Biochemist: Which surface of this bacterial hydrogenase maturation protease does our 63-residue minibinder cover?

The target sequence: MAGILREPTCLVGVGHILRRDDGFGPWIAGAVRPGLSGTKVRVIDAEDVPENFVPVIARADCRNVVFVDAVTAEGPPGSVVFGPLADFGEVESSSTHHLALSLSGKFLEAAGKRVFLLGVVPADLGFGSGLTAAVARTATALRDLILRSAAPPSD

The starting binder: MFEEIFEAFDEFVEEYGYERVRAEEREKRRGKRNIRIRIFYYRPKDSGDSEPLLLIIIIYRKR

This is the structural model for those sequences.
């Protein structure tokens, strides 16, 4: 992830802020955008319609696309899965927006992008705003990791 | 490349008050592709005996 975020990258938050932990992606996008100004990382809050942003991402000067979303996966709420989007089926993991991301990912790969997913295991996807405690703790840690990874090395 | 990613996650979660309890690796073959899955198990230092371990799962392809 550190090497990815040092290259031109689109970081794309996916999810619905009124579905509790499904707001994880948009939360990350909002939390990191101010600190990534002047880096090679472009932040996109795609809400729950990532397919609407495919043309913008395809035209952007970025080699990497990192979707940030809630996923089904092994582990308790707040657990993290990271890797190439196309490989998530091999670990029986999928985004809460699986169909939209699968199609968007195939298009972006055909356009020459490397496509990744940074996923968190949700505790609650019901109606309501705000992340659960478990996911919020992970989101805060990931925010700091992303900011640290995208920043130029400092002495 | 993936070693740098593993080390960044590991170092980072320790700074955030977690300790690694164990790690494992799984491998899957799909045609000519080798997909490796590394699973890191963490527990918060301040919670003592936490039964559910926080997982960080990293998927990558070996050449």
């Amino acid at each position: 992830m550190a090497g990815i975020l040092r290259e031109p990258t689109c970081l794309v938050g996916v999810g619905h802020i009124l579905r509790r932990d499904d707001g994880f992606g948009p939360w990350i996008a909002g939390a990191v955008r101010p600190g990534l100004s002047g880096t090679k990382v472009r932040v996109i809050d795609a809400e729950d319609v990532p397919e609407n942003f495919v043309p913008v991402i395809a035209r952007a000067d970025c080699r990497n696309v990192v979707f940030v979303d809630a996923v089904t996966a092994e582990g308790p709420p707040g657990s993290v899965v990271f890797g190439p989007l196309a490989d998530f089926g091999e670990v029986e993991s999928s985004s809460t927006h699986h169909l939209a991301l699968s199609l968007s990912g195939k298009f972006l790969e055909a356009a020459g992008k490397r496509v990744f997913l940074l996923g968190v295991v949700p505790a609650d996807l019901g109606f309501g705003s705000g992340l659960t405690a478990a996911v919020a703790r992970t989101a805060t840690a990931l925010r700091d990791l992303i900011l640290r990874s995208a920043a130029p090395p400092s002495d | 490349m993936f070693e740098e990613i593993f080390e960044a996650f590991d170092e980072f979660v320790e700074e955030y008050g977690y300790e690694r309890v164990r790690a494992e690796e799984r491998e899957k073959r799909r045609g000519k592709r080798n997909i490796r899955i590394r699973i890191f198990y963490y527990r918060p230092k301040d919670s003592g005996d936490s039964e559910p371990l926080l997982l960080i799962i990293i998927i990558y392809r070996k050449r």

Structural biologist: It covers an exposed strand edge and the neighbouring helices. The binder's third strand pairs with the backbone of target Val80 and Phe82, its helix lies against target Ala141, Leu142 and Leu145, and its sheet reaches the target's acidic Glu74, Asp87 and Glu90. All the structures and binding effects here come from computation, not measurement.

Biochemist: Each variant builds on the best binder so far, the incumbent. What does isoleucine in place of Glu19 do?

Structural biologist: Predicted binding is essentially unchanged, so the starting design stays. Neither side chain at this first-strand position keeps up any contact with the target.

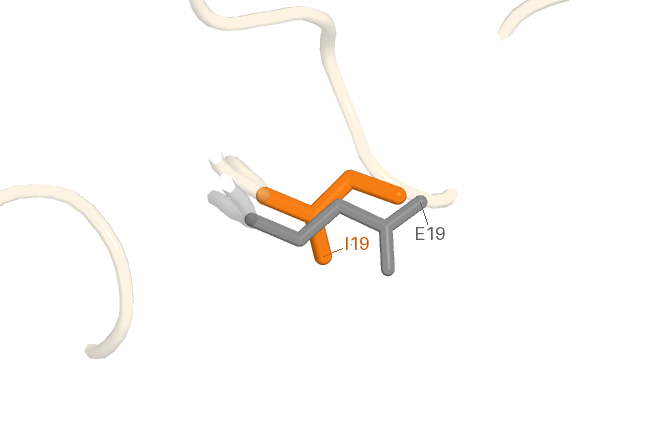
Isoleucine in place of Glu19, with the old side chain gray and the new one orange; target residues, blue in other close-ups, are too distant to appear. Each close-up shows one of several predicted models, with close polar atoms joined by dashes; some don't hold up in repeat predictions, and the text doesn't count them.

Biochemist: And glutamine in place of Tyr16, with isoleucine in place of Leu54?

Structural biologist: That ranks about level and is not kept. On the helix, tyrosine rests against target Thr140 and Ala141, whereas glutamine only grazes Ala141. On the third strand, isoleucine retains leucine's contact with target Gly78 but loses Ser79.

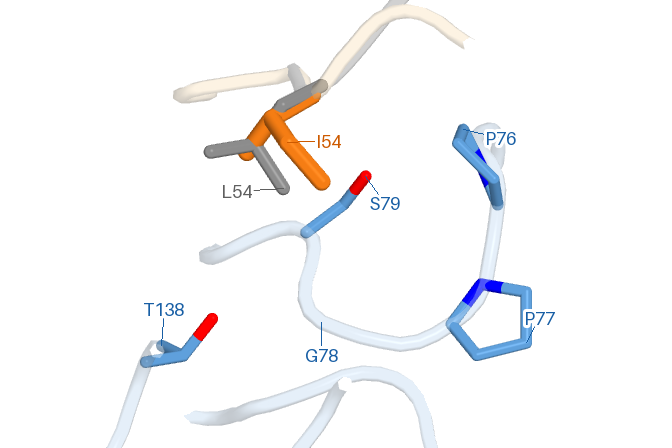
Isoleucine in place of Leu54, near target Gly78, Ser79 and Thr138.

Biochemist: What about valine in place of Ile58?

Structural biologist: Predicted affinity holds steady, and the incumbent remains. Either third-strand side chain merely brushes target Phe82, so the missing carbon probably contributes little.

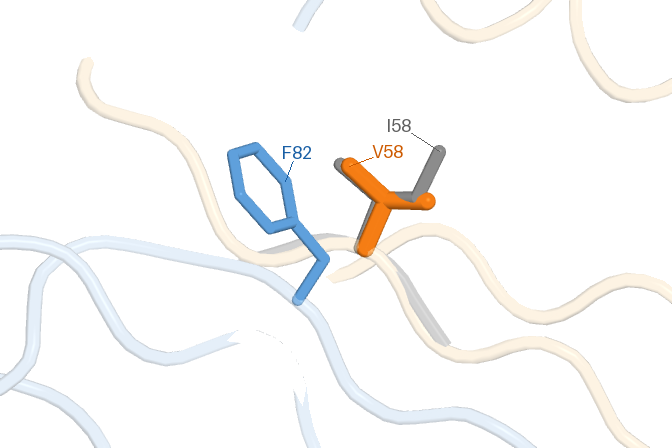
Valine in place of Ile58, beside target Phe82.

Biochemist: And alanine in place of Phe12, with glutamine in place of Tyr16?

Structural biologist: Predicted binding is improved, and this becomes the incumbent. Phenylalanine meets target Ala141, Asp144 and Leu145, while alanine keeps just Leu145. Gln16 loses target Thr140 but touches Ala141 and makes a backbone hydrogen bond with Arg137.

Although binder Pro52 leaves target Pro76, binder Phe9 now reaches target Val80, Phe82 and Leu118. Less bulk may let the helix settle into that hydrophobic patch, but neither mutation appears alone, so the credit belongs to the pair.

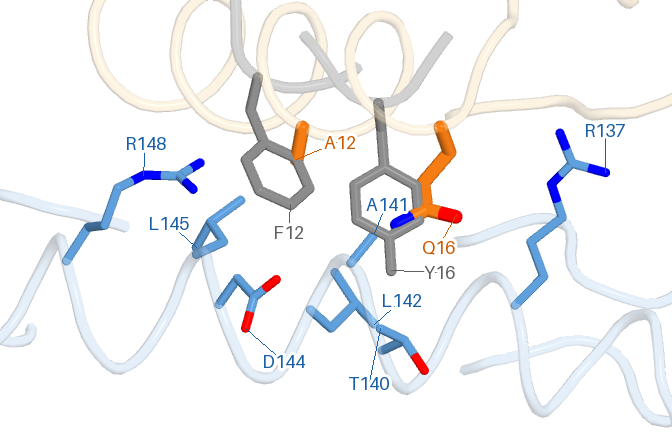
Alanine in place of Phe12 and glutamine in place of Tyr16, with target Arg137, Ala141, Asp144 and Leu145.

Biochemist: From there, what about arginine in place of Gln16 and lysine in place of Ile57?

Structural biologist: The variant ranks lower. Arginine trades the bond to target Arg137 for a hydrogen bond to Thr140 and a salt bridge with Asp144, but approaches the like-charged Arg143. Lysine preserves the strand pairing and the contact with target Val81, and hydrogen-bonds to the backbone of Glu74. Repulsion, or a charge in a formerly hydrophobic spot, could outweigh the new bonds.

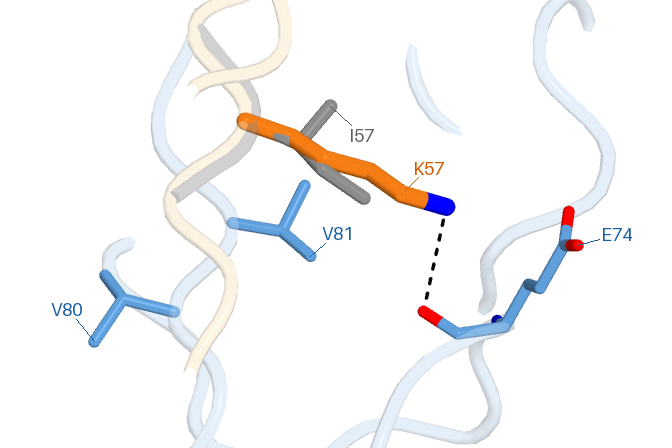
Lysine in place of Ile57, with target Glu74, Val80 and Val81.

Biochemist: How does glutamate in place of Leu54 fare?

Structural biologist: Predicted affinity falls sharply. Leucine lies against target Gly78, whereas glutamate forms a salt bridge with Arg137, and the binder shifts. Polar contacts appear elsewhere, but binder Phe9 loses target Val80 and Phe82, and binder Ala8 loses target Leu145. The new bridge seems to come at the expense of hydrophobic packing.

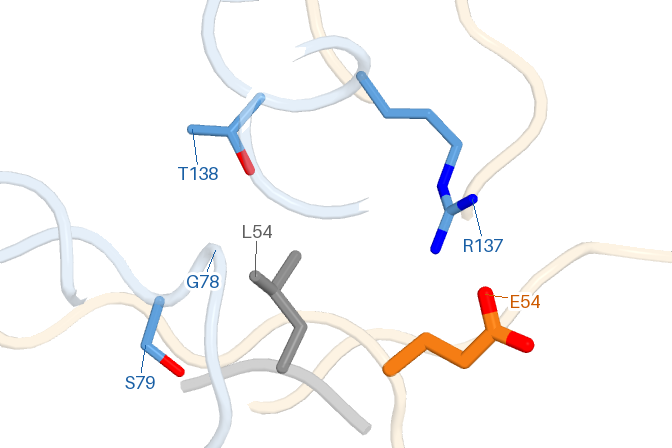
Glutamate in place of Leu54, with target Gly78, Ser79, Arg137 and Thr138.

Biochemist: And proline in place of Leu53?

Structural biologist: It is predicted to bind worse. Leucine only skims target Pro76 and Pro77, and proline skims Pro76, which explains little. Proline lacks an amide hydrogen and restricts the backbone, so it might distort the binder's third strand.

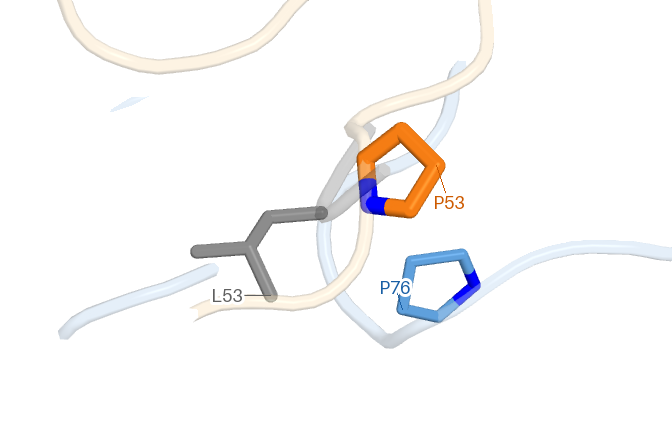
Proline in place of Leu53, near target Pro76.

Biochemist: What happens with arginine in place of Tyr41?

Structural biologist: Predicted binding is reduced. This second-strand position goes from a glancing contact with target Glu74 to a salt bridge. Despite some gains elsewhere, binder Ile56 loses target Val80 and binder Ile57 loses target Glu74, so the cost may be a looser fit along the paired strand.

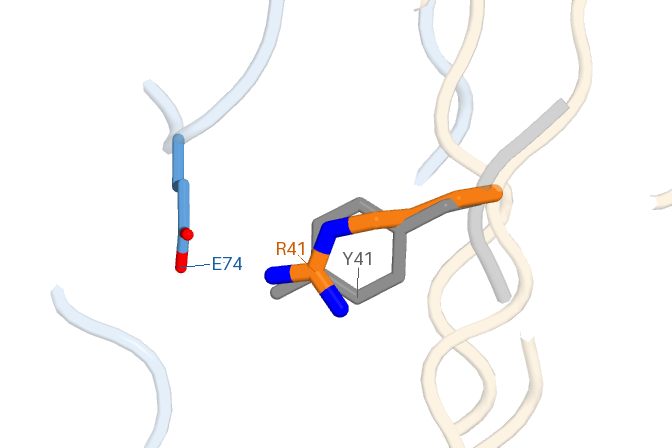
Arginine in place of Tyr41, beside target Glu74.

Biochemist: And isoleucine in place of Leu53, with methionine in place of Ile56?

Structural biologist: That makes a poorer predicted binder. Position 53 still has only faint contact with target Pro76 and Pro77. Ile56 sits against target Val80, which methionine hardly reaches, and binder Phe9 loses target Phe82 and Leu118. Weaker hydrophobic packing is plausible, though either mutation could be responsible.

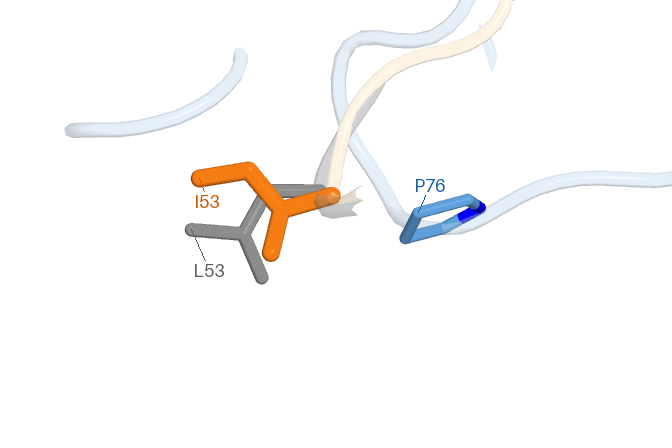
Isoleucine in place of Leu53, near target Pro76.

Biochemist: What about aspartate in place of Glu15 and alanine in place of Ile35?

Structural biologist: Together they rank lower. On the helix, the shorter aspartate gives up glutamate's salt bridge with target Arg148. On the second strand, isoleucine leans on target Asp87 and Glu90, while alanine scarcely meets Glu90. Lost reach at either site could account for the result.

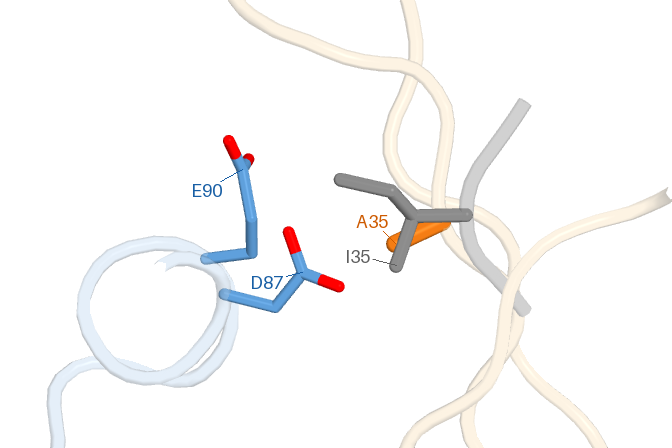
Alanine in place of Ile35, with target Asp87 and Glu90.

Biochemist: And lysine in place of Glu4, with aspartate in place of Ile56?

Structural biologist: Predicted binding is greatly reduced, and the binder's placement is too uncertain to describe new contacts. In the incumbent, Glu4 only grazes target Gly3, while Ile56 rests on target Val80. I suspect the aspartate, a charged residue and poor strand former, but the lysine's effect can't be separated.

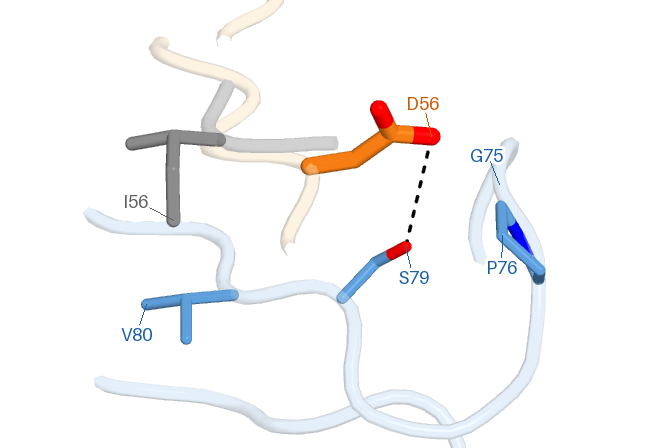
Aspartate in place of Ile56, with target Gly75, Pro76, Ser79 and Val80.

Biochemist: What does glutamate in place of Arg30 do?

Structural biologist: Predicted affinity falls. This first-strand arginine lies along target Glu90 and forms a salt bridge with it. Glutamate stays in contact but brings a negative charge, probably turning attraction into repulsion.

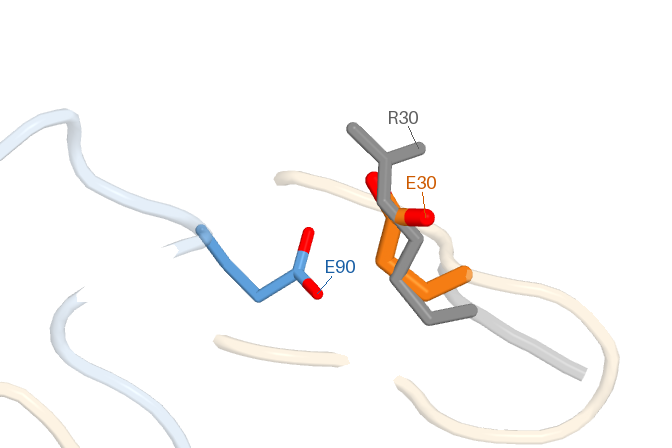
Glutamate in place of Arg30, beside target Glu90.

Biochemist: And phenylalanine in place of Ile57?

Structural biologist: It ranks below the incumbent. Both side chains touch target Glu74 and Val81, and the strand pairing persists, so local contacts don't explain it. Elsewhere, binder Leu55 loses target Glu74 and binder Glu15 nears the like-charged target Asp144, perhaps as the interface adjusts to the ring.

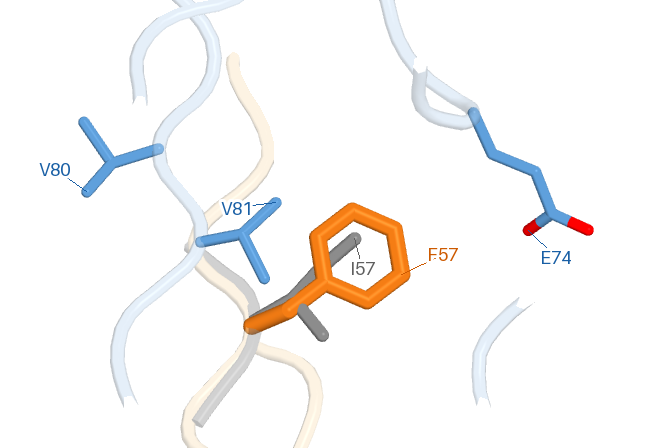
Phenylalanine in place of Ile57, with target Glu74, Val80 and Val81.

Biochemist: How about glutamate in place of the binder's Met1, with tyrosine in place of Ala12?

Structural biologist: This variant is predicted to bind worse. Either residue at the binder's tip just brushes target Ile4 and Arg114. Tyrosine meets target Ala141 instead of Leu145, while binder Ala8 loses target Leu145 and binder Ile56 loses target Val80. That fits a preference for a small residue at position 12, without isolating it.

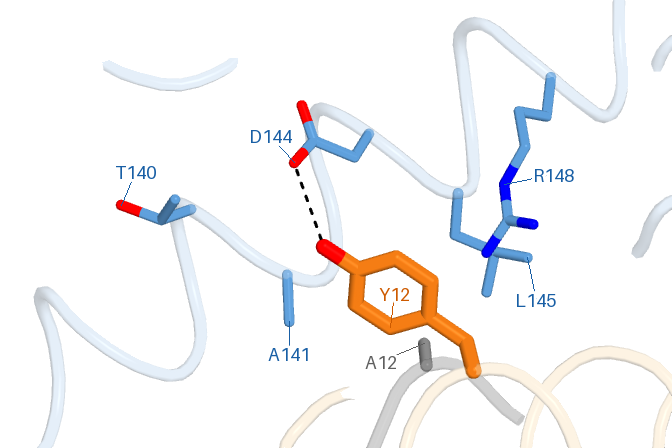
Tyrosine in place of Ala12, with target Ala141, Asp144, Leu145 and Arg148.

Biochemist: And leucine in place of Ile5?

Structural biologist: Predicted binding is reduced. This helix position keeps its contact with target Phe82 and adds target Met1, but binder Ala8 parts from target Leu145. The different branching may nudge the helix, though the contacts give no clear cause.

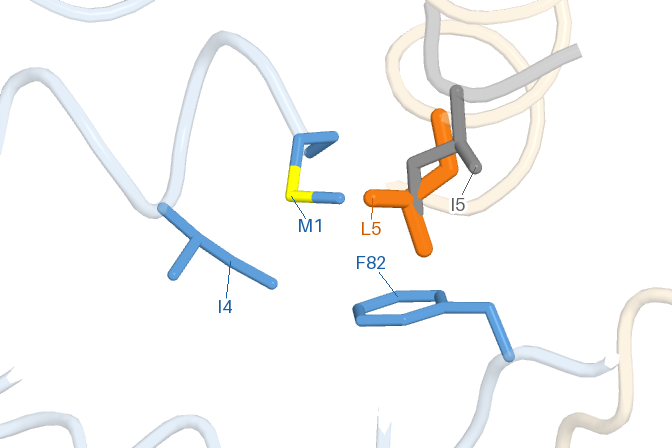
Leucine in place of Ile5, with target Met1, Ile4 and Phe82.

Biochemist: What about lysine in place of Arg26 and valine in place of Ile59?

Structural biologist: The result is a poorer predicted binder. On the first strand, lysine fails to sustain arginine's salt bridge with target Glu74. Valine keeps the backbone bond to target Phe82 and contact with Phe88, but no longer reaches Val81 or Val91. Both mutations preserve the chemistry while shortening the side chain, and either loss may matter.

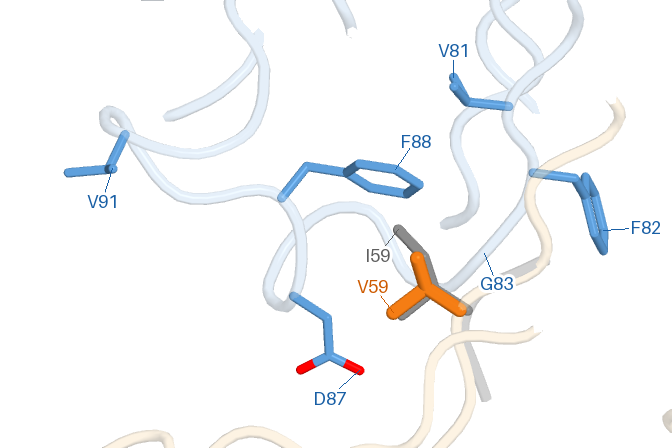
Valine in place of Ile59, with target Val81, Phe82, Phe88 and Val91.

Biochemist: And glutamate in place of Ala8?

Structural biologist: Predicted affinity rises, making this the incumbent. Alanine touches target Leu145 from the binder's helix. Glutamate keeps that contact, lies against target Met1, and hydrogen-bonds to target Ser149 and the backbone of Met1 and Ala2. Binder Ala12 also gains target Ala141. The carboxylate apparently finds hydrogen-bond donors at the rim of the hydrophobic patch without disturbing its packing.

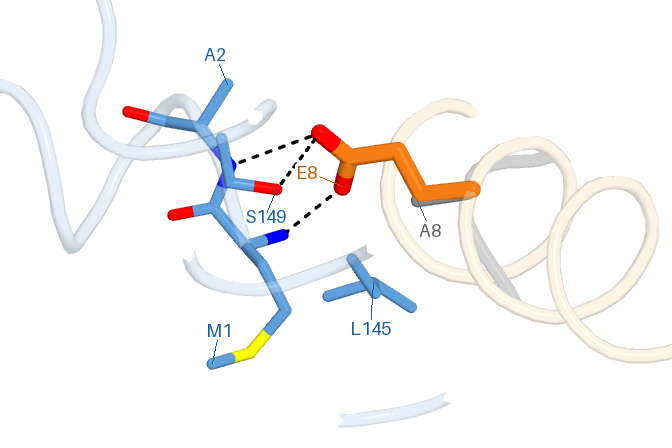
Glutamate in place of Ala8, with target Met1, Ala2, Leu145 and Ser149.

Biochemist: Which design comes out best overall?

Structural biologist: That one, carrying glutamate in place of Ala8, alanine in place of Phe12 and glutamine in place of Tyr16. It ranks far higher than the start, and its interface is predicted with confidence.

Its sequence: MFEEIFEEFDEAVEEQGYERVRAEEREKRRGKRNIRIRIFYYRPKDSGDSEPLLLIIIIYRKR

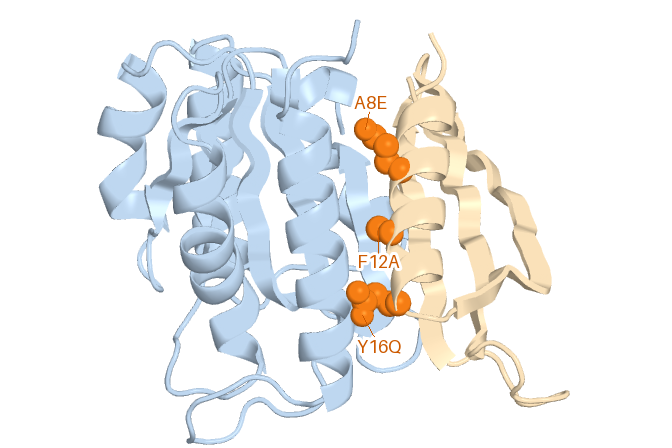
The whole final complex, with the target pale blue, the binder pale orange and the side chains that differ from the start as orange spheres.

Biochemist: So what does this target want from a binder?

Structural biologist: The predictions favor a strand that pairs with target Val80 and Phe82 through binder Leu55, Ile57 and Ile59. Aliphatic side chains suit this strand, with position 59 long enough to reach target Val81, Phe88 and Val91.

On the helix, they favor Phe9 settled among target Val80, Phe82, Leu118, Leu142 and Leu145, accompanied by the pair of small Ala12 and polar Gln16. Glutamate suits position 8, facing the target's amino terminus and Ser149. Around the edge, binder Arg26, Arg30, Arg33 and Arg61 complement the target's acidic residues, and binder Glu15 pairs with target Arg148. Some of these roles, including those of Phe9 and Leu55, rest on modelled contacts alone.

The predictions argue against glutamate at binder positions 30 or 54, proline at 53, phenylalanine at 57 and leucine at 5. Paired mutations also cast doubt on charge at 56 or 57, bulk at 12, and shorter side chains at 15, 26, 35 or 59. A new salt bridge is not enough by itself: added polar contacts are favored where the hydrophobic packing stays intact.